# Nanobody mutations against a TNase-like protein

The target is a TNase-like domain-containing protein from Oscillatoriales.

Target sequence: MKMKVAFITDGDTIGVICPSQFEGNKRLRLVGIDCPERKSVEGQIARDYTYSLCPPNQEIKVVLVTGDRHWGRLVGAVYIEEGIYVNELIVSAGWARAVPEFQIQTPQWERIVKAEEWAKRRKLGIWAEGANSRGSQYK

Starting nanobody, numbered sequentially: QVQLQESGGGLVQPGGSLRLSCAASGFTLDDRYLRWYRQAPGEEREFVAFISNSYGVTNYADSVKGRFTISRDNGKNTLYLQMNSLKPEDTAVYFCVAYLPGGGESWGQGTQVTVSS

Predicted structure:
């Protein structure tokens, strides 16, 4: 489903517009990943990475996880540039972790897991030295 | 000062090849998502190619897929675009783009590519 980015709330939550389906904008949660809290230093960096992938006015393709019977808060997988998987790339940068509880709902889950393992091996972002204290902050 | 500088453009015959370079200064390319765009006279800028951070995901516009290859050399802090089987339709100014911390973006000045017999 094609949508347009209206704004970036934080690393794993964006505002989207789809006039053919709903009025105004709706919040879209990126399925299967979890970014640091918006107010933290790490959360601001995660937001910047998400912004770099899908800035305001970017056309995106969304695979919705649940039926949108009421068009409330959306949850989905986001793609740009005909197949660039935004959820995966944020994880690969080390600015989101995989959320195994959402495995069944998350398209191409194996890519999310591989991206997380890659970021961990490279000690990127939230996996950098001192990750124990920062990792516990995400619980 | 953050800068991107493209080079390697020029005049080439149809079917020829060129390799564009984009050298970065004032920041490192390692963690950045990088793009090539192009703009022909009287046209809007058009997406050409994308490369992720060192994770290595790439993608291309349909019009260039199979002919162009984006790559990077982090040791030289440089982004590349190898352009093969060039067509007159590829004539444009080519720009590299990087997104910076804090949500800013940096564009190069552009390099002209002209494909003509």
């Amino acid at each position: 489903m094609k949508m347009k980015v209206a704004f970036i709330t934080d690393g794993d939550t964006i505002g989207v517009i789809c006039p053919s389906q709903f009025e105004g904008n709706k919040r879209l949660r990126l399925v299967g990943i979890d970014c640091p809290e918006r107010k933290s230093v790490e959360g601001q960096i995660a937001r910047d990475y998400t912004y770099s992938l899908c800035p305001p006015n970017q056309e995106i393709k969304v695979v919705l996880v649940t039926g949108d019977r009421h068009w409330g808060r959306l949850v989905g997988a986001v793609y740009i540039e005909e197949g660039i998987y935004v959820n995966e790339l944020i994880v690969s940068a080390g600015w989101a972790r995989a959320v195994p509880e959402f495995q069944i709902q998350t398209p191409q889950w194996e890519r999310i897991v591989k991206a997380e393992e890659w970021a961990k091996r490279r000690k990127l972002g939230i996996w950098a030295e001192g990750a124990n204290s920062r990792g516990s902050q995400y619980k | 000062q953050v800068q991107l500088q493209e080079s390697g453009g020029g005049l080439v015959q149809p079917g020829g090849s060129l390799r564009l370079s984009c050298a970065a200064s004032g920041f490192t390319l390692d963690d950045r998502y990088l793009r090539w765009y192009r703009q022909a006279p009287g046209e809007e800028r058009e997406f050409v190619a994308f490369i992720s951070n060192s994770y290595g995901v790439t993608n291309y516009a349909d019009s260039v897929k199979g002919r162009f290859t984006i790559s990077r050399d982090n040791g030289k802090n440089t982004l590349y675009l190898q352009m093969n089987s060039l067509k007159p339709e590829d004539t444009a100014v080519y720009f590299c783009v990087a997104y910076l911390p804090g949500g800013g973006e940096s564009w190069g000045q552009g390099t002209q590519v002209t494909v003509s017999s």

All structures and binding outcomes here are computed, not measured.

## Arg35→Asn, Asn53→Gln, Asn59→Ile, Tyr99→Val

Problem: Hypothetically, would these four binder mutations make binding worse or better?

Solution: Much worse, by prediction. Originally, the binder's Arg35 hydrogen-bonds to the backbone of target Ser52, and Tyr99 rests against that serine. Binder Asn59 hydrogen-bonds to target Glu81's backbone, which isoleucine's side chain cannot do. The variant has no reliable pose, so blame cannot be assigned. The start remains the running best.

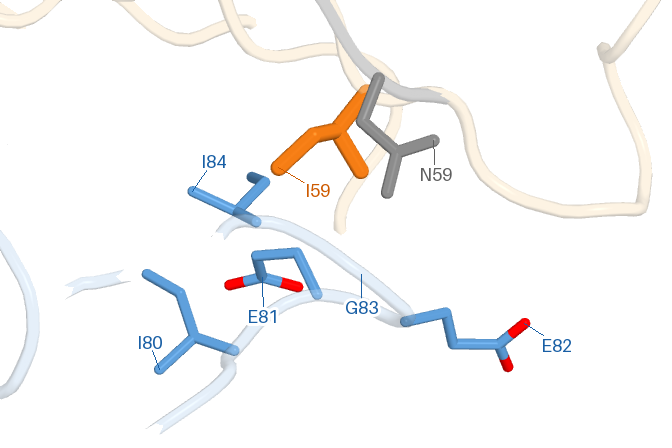
Asn59→Ile overlaid on the earlier pose near target Glu81 and Ile84, with the old side chain gray, the new orange and target residues blue. In every panel, a dashed line is a polar contact in that particular model; the discussion ignores those that don't recur across predictions.

## Phe50→Leu, Gly102→Val

Problem: Before we order this pair, does it hurt binding?

Solution: Yes, predicted binding suffers, and we keep neither. Binder Phe50 covers the target's hydrophobic Leu53, Ile84 and Leu89, while Gly102's backbone hydrogen-bonds to target Asp48. Leucine may fill that patch less well, though the new pose is uncertain.

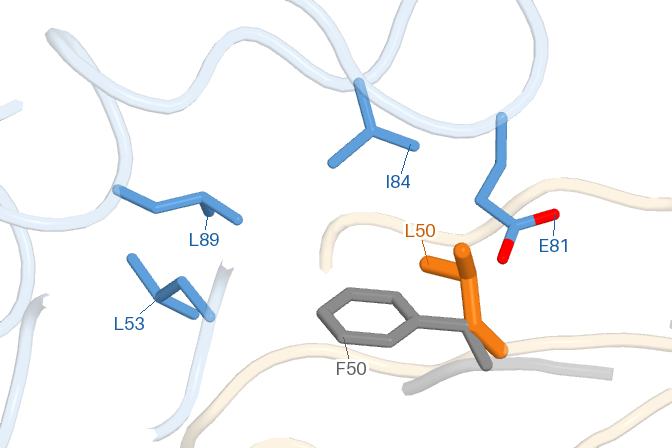
Phe50→Leu beside target Leu53, Ile84 and Leu89.

## Arg35→Leu, Tyr55→Thr

Problem: Would this variant bind better or worse than the running best?

Solution: Far worse in the model, so it is dropped. Binder Tyr55 hydrogen-bonds to target Glu88 and lies against Leu89, Ser92, Ala115 and Trp118. Threonine is probably too short to span them, and leucine lacks Arg35's hydrogen-bond donors. No dependable pose emerges.

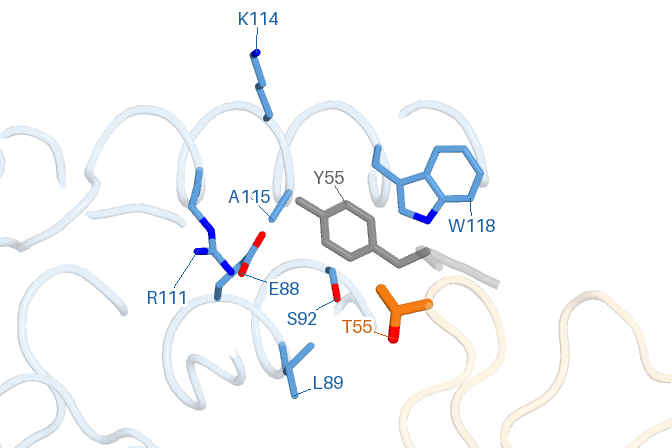
Tyr55→Thr near target Glu88, Leu89 and Trp118.

## Tyr55→Leu, Gly102→Asp

Problem: If we make these mutations, do we lose affinity?

Solution: Yes, predicted affinity falls sharply, and both are discarded. Leucine lacks the binder tyrosine's broad ring, and aspartate puts negative charge where Gly102 meets target Asp48. Either could matter; the pose is unresolved.

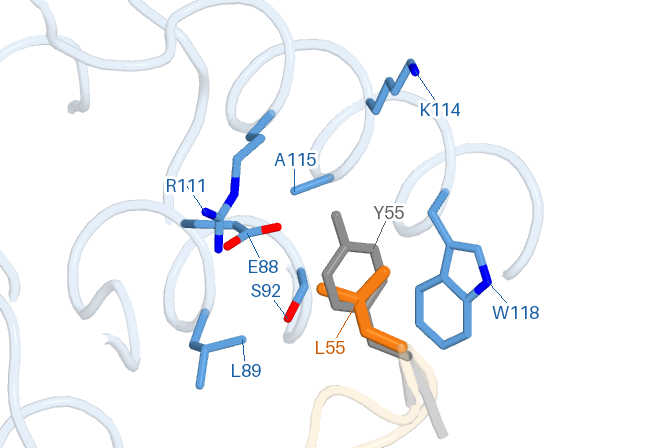
Tyr55→Leu overlaid on the earlier pose near target Glu88, Leu89 and Trp118.

## Asp31→Tyr, Asn59→Gly

Problem: Can you tell me whether this variant binds more tightly or more loosely than the running best?

Solution: More loosely, the prediction says, so we move on without it. Binder Asp31 hydrogen-bonds to target Tyr49 through its backbone, which tyrosine could also do. Glycine removes the side chain with which Asn59 meets target Glu81 and Ile84, a possible cost that the uncertain pose cannot confirm.

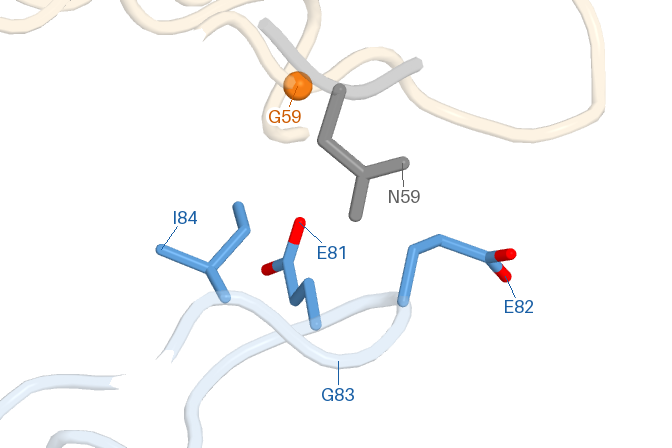
Asn59→Gly beside target Glu81 and Ile84.

## Phe50→Leu, Gly103→Asp

Problem: Suppose we make this pair: worse or better?

Solution: Predicted binding is much worse, and the start stands. Again the binder gives up its Phe50 ring. Gly103 only grazes target Asp48 and Tyr51, and an aspartate there might repel Asp48. The variant cannot be placed reliably.

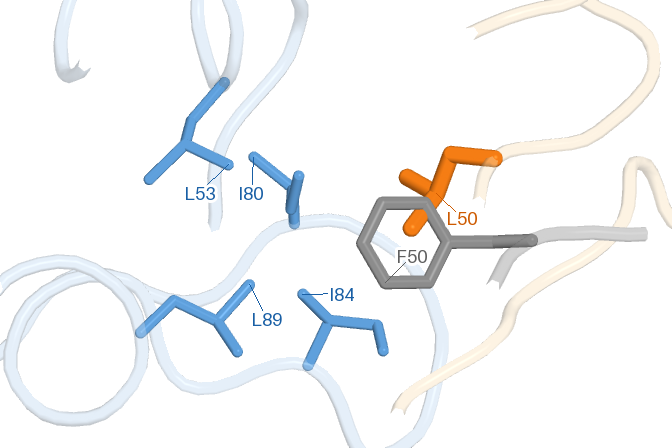
Phe50→Leu near target Leu53, Ile84 and Leu89.

## Asn53→Asp, Gly102→Phe, Gly103→Arg, Gly104→Arg

Problem: Before these go on the order sheet, do they hurt binding?

Solution: No, they are predicted to help, and all four enter the running best. In the binder's CDR3 loop, Arg103 forms a salt bridge and a backbone hydrogen bond with target Asp48 and lies along Arg47 and Tyr51. Binder Phe102 keeps glycine's backbone bond to that aspartate, Asp53 merely brushes target Ala93, and Arg104 makes no lasting contact. Charge pairing plausibly outweighs repulsion from target Arg47, but this step isolates no mutation.

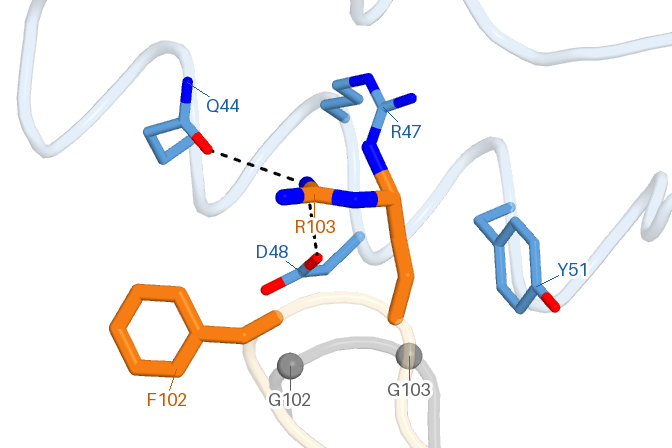
Gly103→Arg and Gly102→Phe with target Arg47, Asp48 and Tyr51.

## Tyr33→Arg

Problem: Would the Tyr33→Arg variant bind better or worse than the running best?

Solution: Better, as modelled, and we keep it. Both side chains lie against target Tyr49, Ser52 and Leu53, but arginine trades tyrosine's hydrogen bond to the Leu89 backbone for one to Ser52. Binder Asp53 gains a bond to target Tyr49, while Phe50 leaves target Ile84 and Leu89. The new polar contacts may outweigh the lost packing.

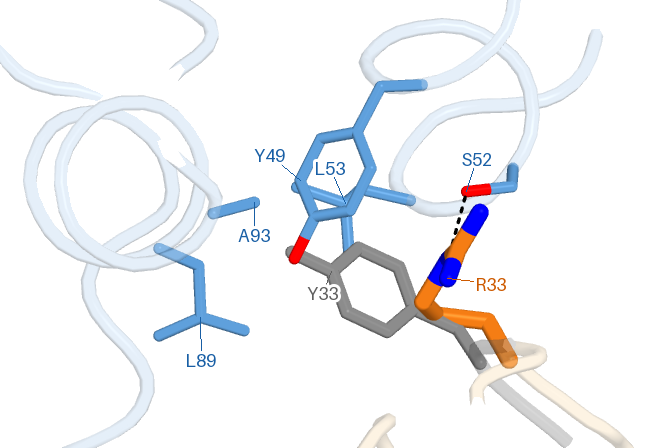
Tyr33→Arg among target Tyr49, Ser52, Leu53 and Leu89.

## Ser52→Arg, Arg103→Ala

Problem: Do we lose affinity with these two mutations?

Solution: Yes, computed affinity drops steeply, so neither stays. Alanine cannot supply binder Arg103's salt bridge to target Asp48 or its hydrogen bond to Gln44. The binder's own Ser52 has no steady contact, and a bulky arginine might crowd the interface. No trustworthy pose settles the matter.

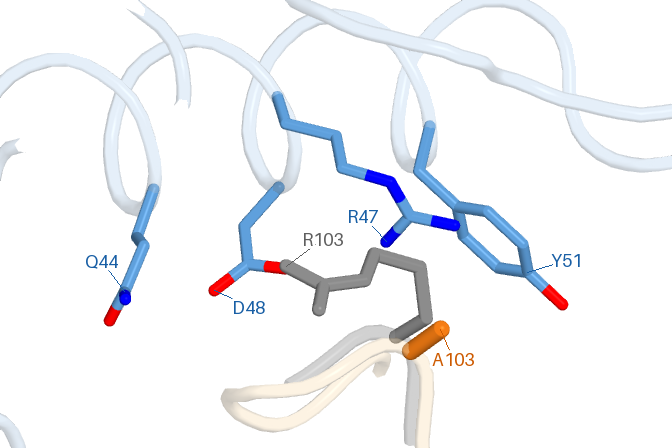
Arg103→Ala near target Gln44, Arg47, Asp48 and Tyr51.

## Arg33→Asn, Leu100→Met

Problem: Does this variant hold the target more tightly or more loosely than the running best?

Solution: Far more tightly, by prediction, and both mutations carry forward. Binder Asn33 retains the hydrogen bond to target Ser52 and contact with Tyr49, but leaves Leu53. Met100, like leucine, only skims target Asp48. Binder Asp31 and Arg32 now reach target Arg134. Perhaps the shorter side chain lets CDR1 settle closer, though methionine's share is unknown.

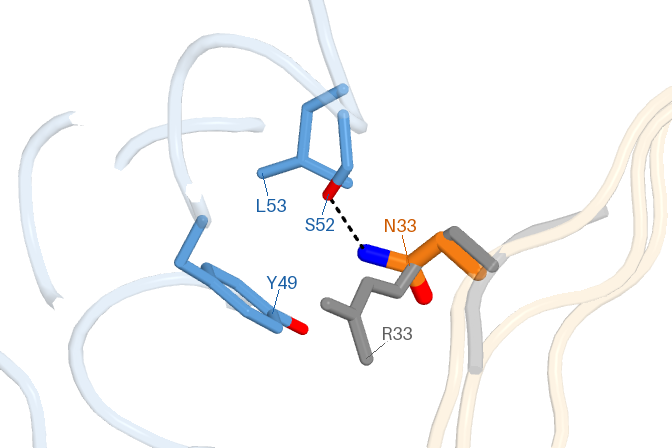
Arg33→Asn beside target Tyr49, Ser52 and Leu53.

## Phe50→Gly, Val57→Ile

Problem: Hypothetically, would these mutations worsen binding or improve it?

Solution: They worsen predicted binding greatly and are set aside. Binder Phe50 touches target Leu53, and Val57 touches target Ile84. Isoleucine adds little bulk, whereas glycine removes a whole ring and may leave a cavity. That fits the earlier leucine results, although the pose is again unclear.

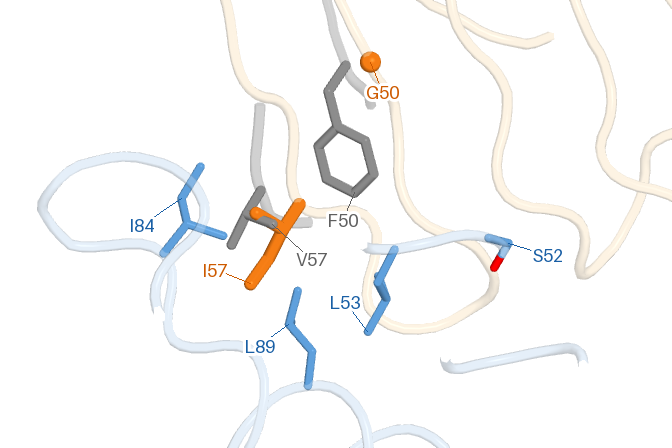
Val57→Ile and Phe50→Gly near target Leu53, Ile84 and Leu89.

## Asp31→Gly, Ser54→Asp, Phe102→Gly, Arg103→Ala

Problem: Before we order this set, does it hurt binding?

Solution: Yes, modelled binding suffers, and the running best is unchanged. Binder positions 102 and 103 keep their backbone bonds to target Asp48, but lose the salt bridge and the contacts with target Gln44, Arg47 and Tyr138, suggesting that their side chains matter. Binder Gly31 and Arg32 let go of target Arg134, while Asp54, like serine, hardly reaches target Trp118.

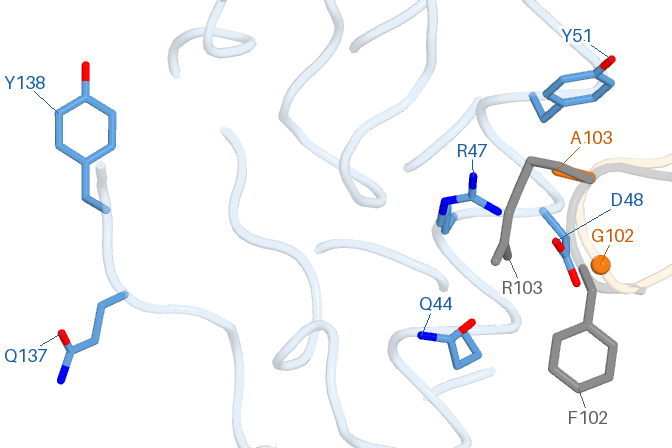
Arg103→Ala and Phe102→Gly near target Arg47, Asp48, Tyr51 and Tyr138.

## Arg35→Phe

Problem: Would the Arg35→Phe variant bind better or worse than the running best?

Solution: Much worse, computationally, so arginine stays. Binder Arg35 hydrogen-bonds to the backbones of target Ser52 and Leu53 and touches Pro55. The variant has no convincing pose, but here one mutation is responsible. Reaching those backbone oxygens probably takes a long hydrogen-bond donor, which phenylalanine, leucine and asparagine all fail to provide.

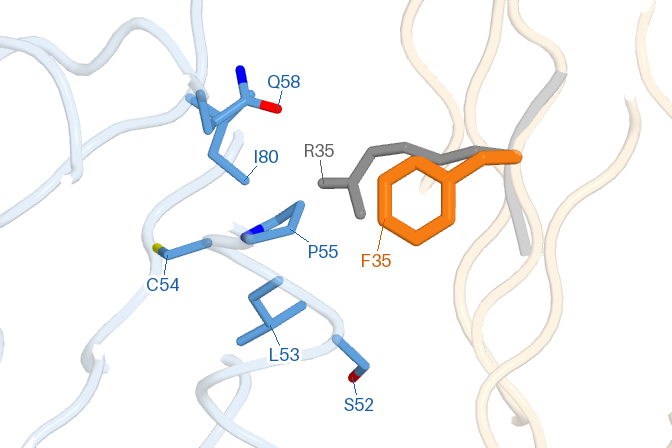
Arg35→Phe overlaid on the earlier pose near target Ser52, Leu53 and Pro55.

## Asp53→Glu, Tyr55→Met, Pro101→Thr, Arg103→Tyr

Problem: If we make these four mutations, does affinity fall?

Solution: Yes, heavily in the prediction, and none is kept. Binder Glu53 preserves the bond to target Tyr49, but Met55 retains only target Ser92 from tyrosine's broad footprint. Binder Thr101 loses proline's packing against target Gln137 and Tyr138. Binder Tyr103 finds hydrogen bonds to target Ile8, Arg47 and Tyr51, yet forfeits the Asp48 salt bridge. The new bonds apparently cannot repay these losses.

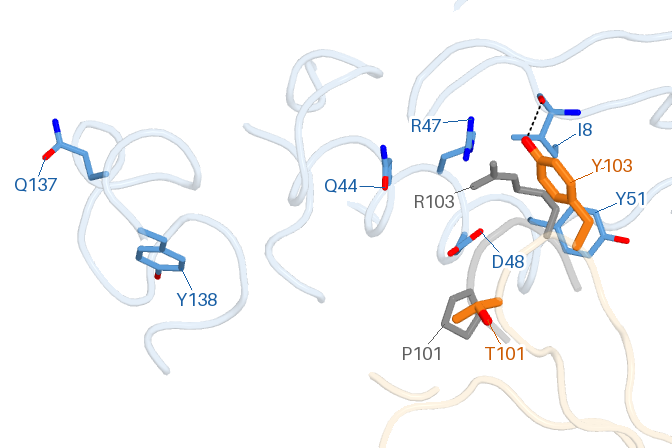
Arg103→Tyr and Pro101→Thr with target Ile8, Arg47, Asp48, Tyr51 and Tyr138.

## Asp31→Gly, Ser54→Pro

Problem: Would you tell me whether this variant binds more tightly or more loosely than the running best?

Solution: More tightly, as predicted here, and both mutations are kept. Where serine scarcely meets target Trp118, binder Pro54 nestles against Ala93, Trp118 and Leu124. Binder Gly31 keeps the backbone bond to target Arg134, and Arg32 gains a bond to target Gln137, though Tyr55 loses its bond to target Glu88. Proline's nonpolar ring is the likelier contributor, since Gly31 also appears in a losing step, but neither is tested alone.

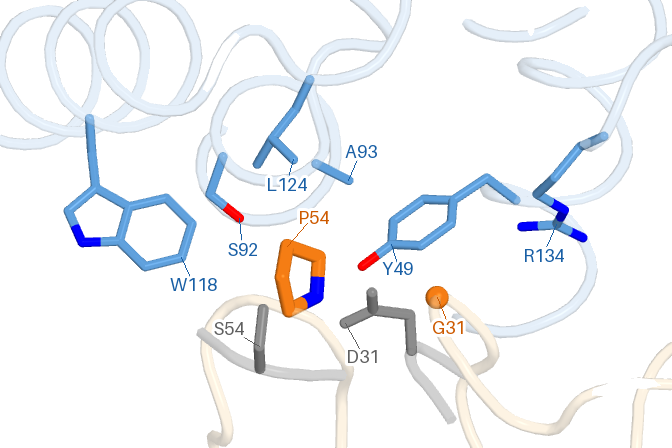
Ser54→Pro and Asp31→Gly with target Ala93, Trp118, Leu124 and Arg134.

## What this target wants

That variant is the overall best, with a confidently modelled interface and much better predicted binding than the start.

Final sequence: QVQLQESGGGLVQPGGSLRLSCAASGFTLDGRNLRWYRQAPGEEREFVAFISDPYGVTNYADSVKGRFTISRDNGKNTLYLQMNSLKPEDTAVYFCVAYMPFRRESWGQGTQVTVSS

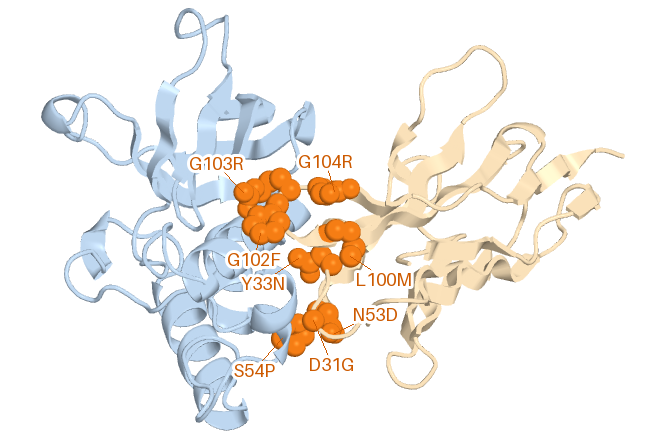
The final complex, with the target pale blue, the binder pale orange and side chains that differ from the start as orange spheres.

The predictions favor polar partners for the target stretch from Gln44 to Leu53. Binder Arg35 reaches the backbone of target Ser52 and Leu53, a compact Asn33 bonds to target Tyr49 and Ser52, and Arg103 pairs with target Asp48.

They also favor rings against the target's nonpolar surfaces: binder Phe50 on Leu53, Pro54 and Tyr55 around Trp118, and Pro101 and Phe102 on Tyr138. Binder Val57 and Asn59 cover target Ile84.

They disfavor replacing binder Arg35 and, on evidence from combined mutations only, shrinking Phe50 or Tyr55, removing Arg103, or placing acidic side chains near target Asp48.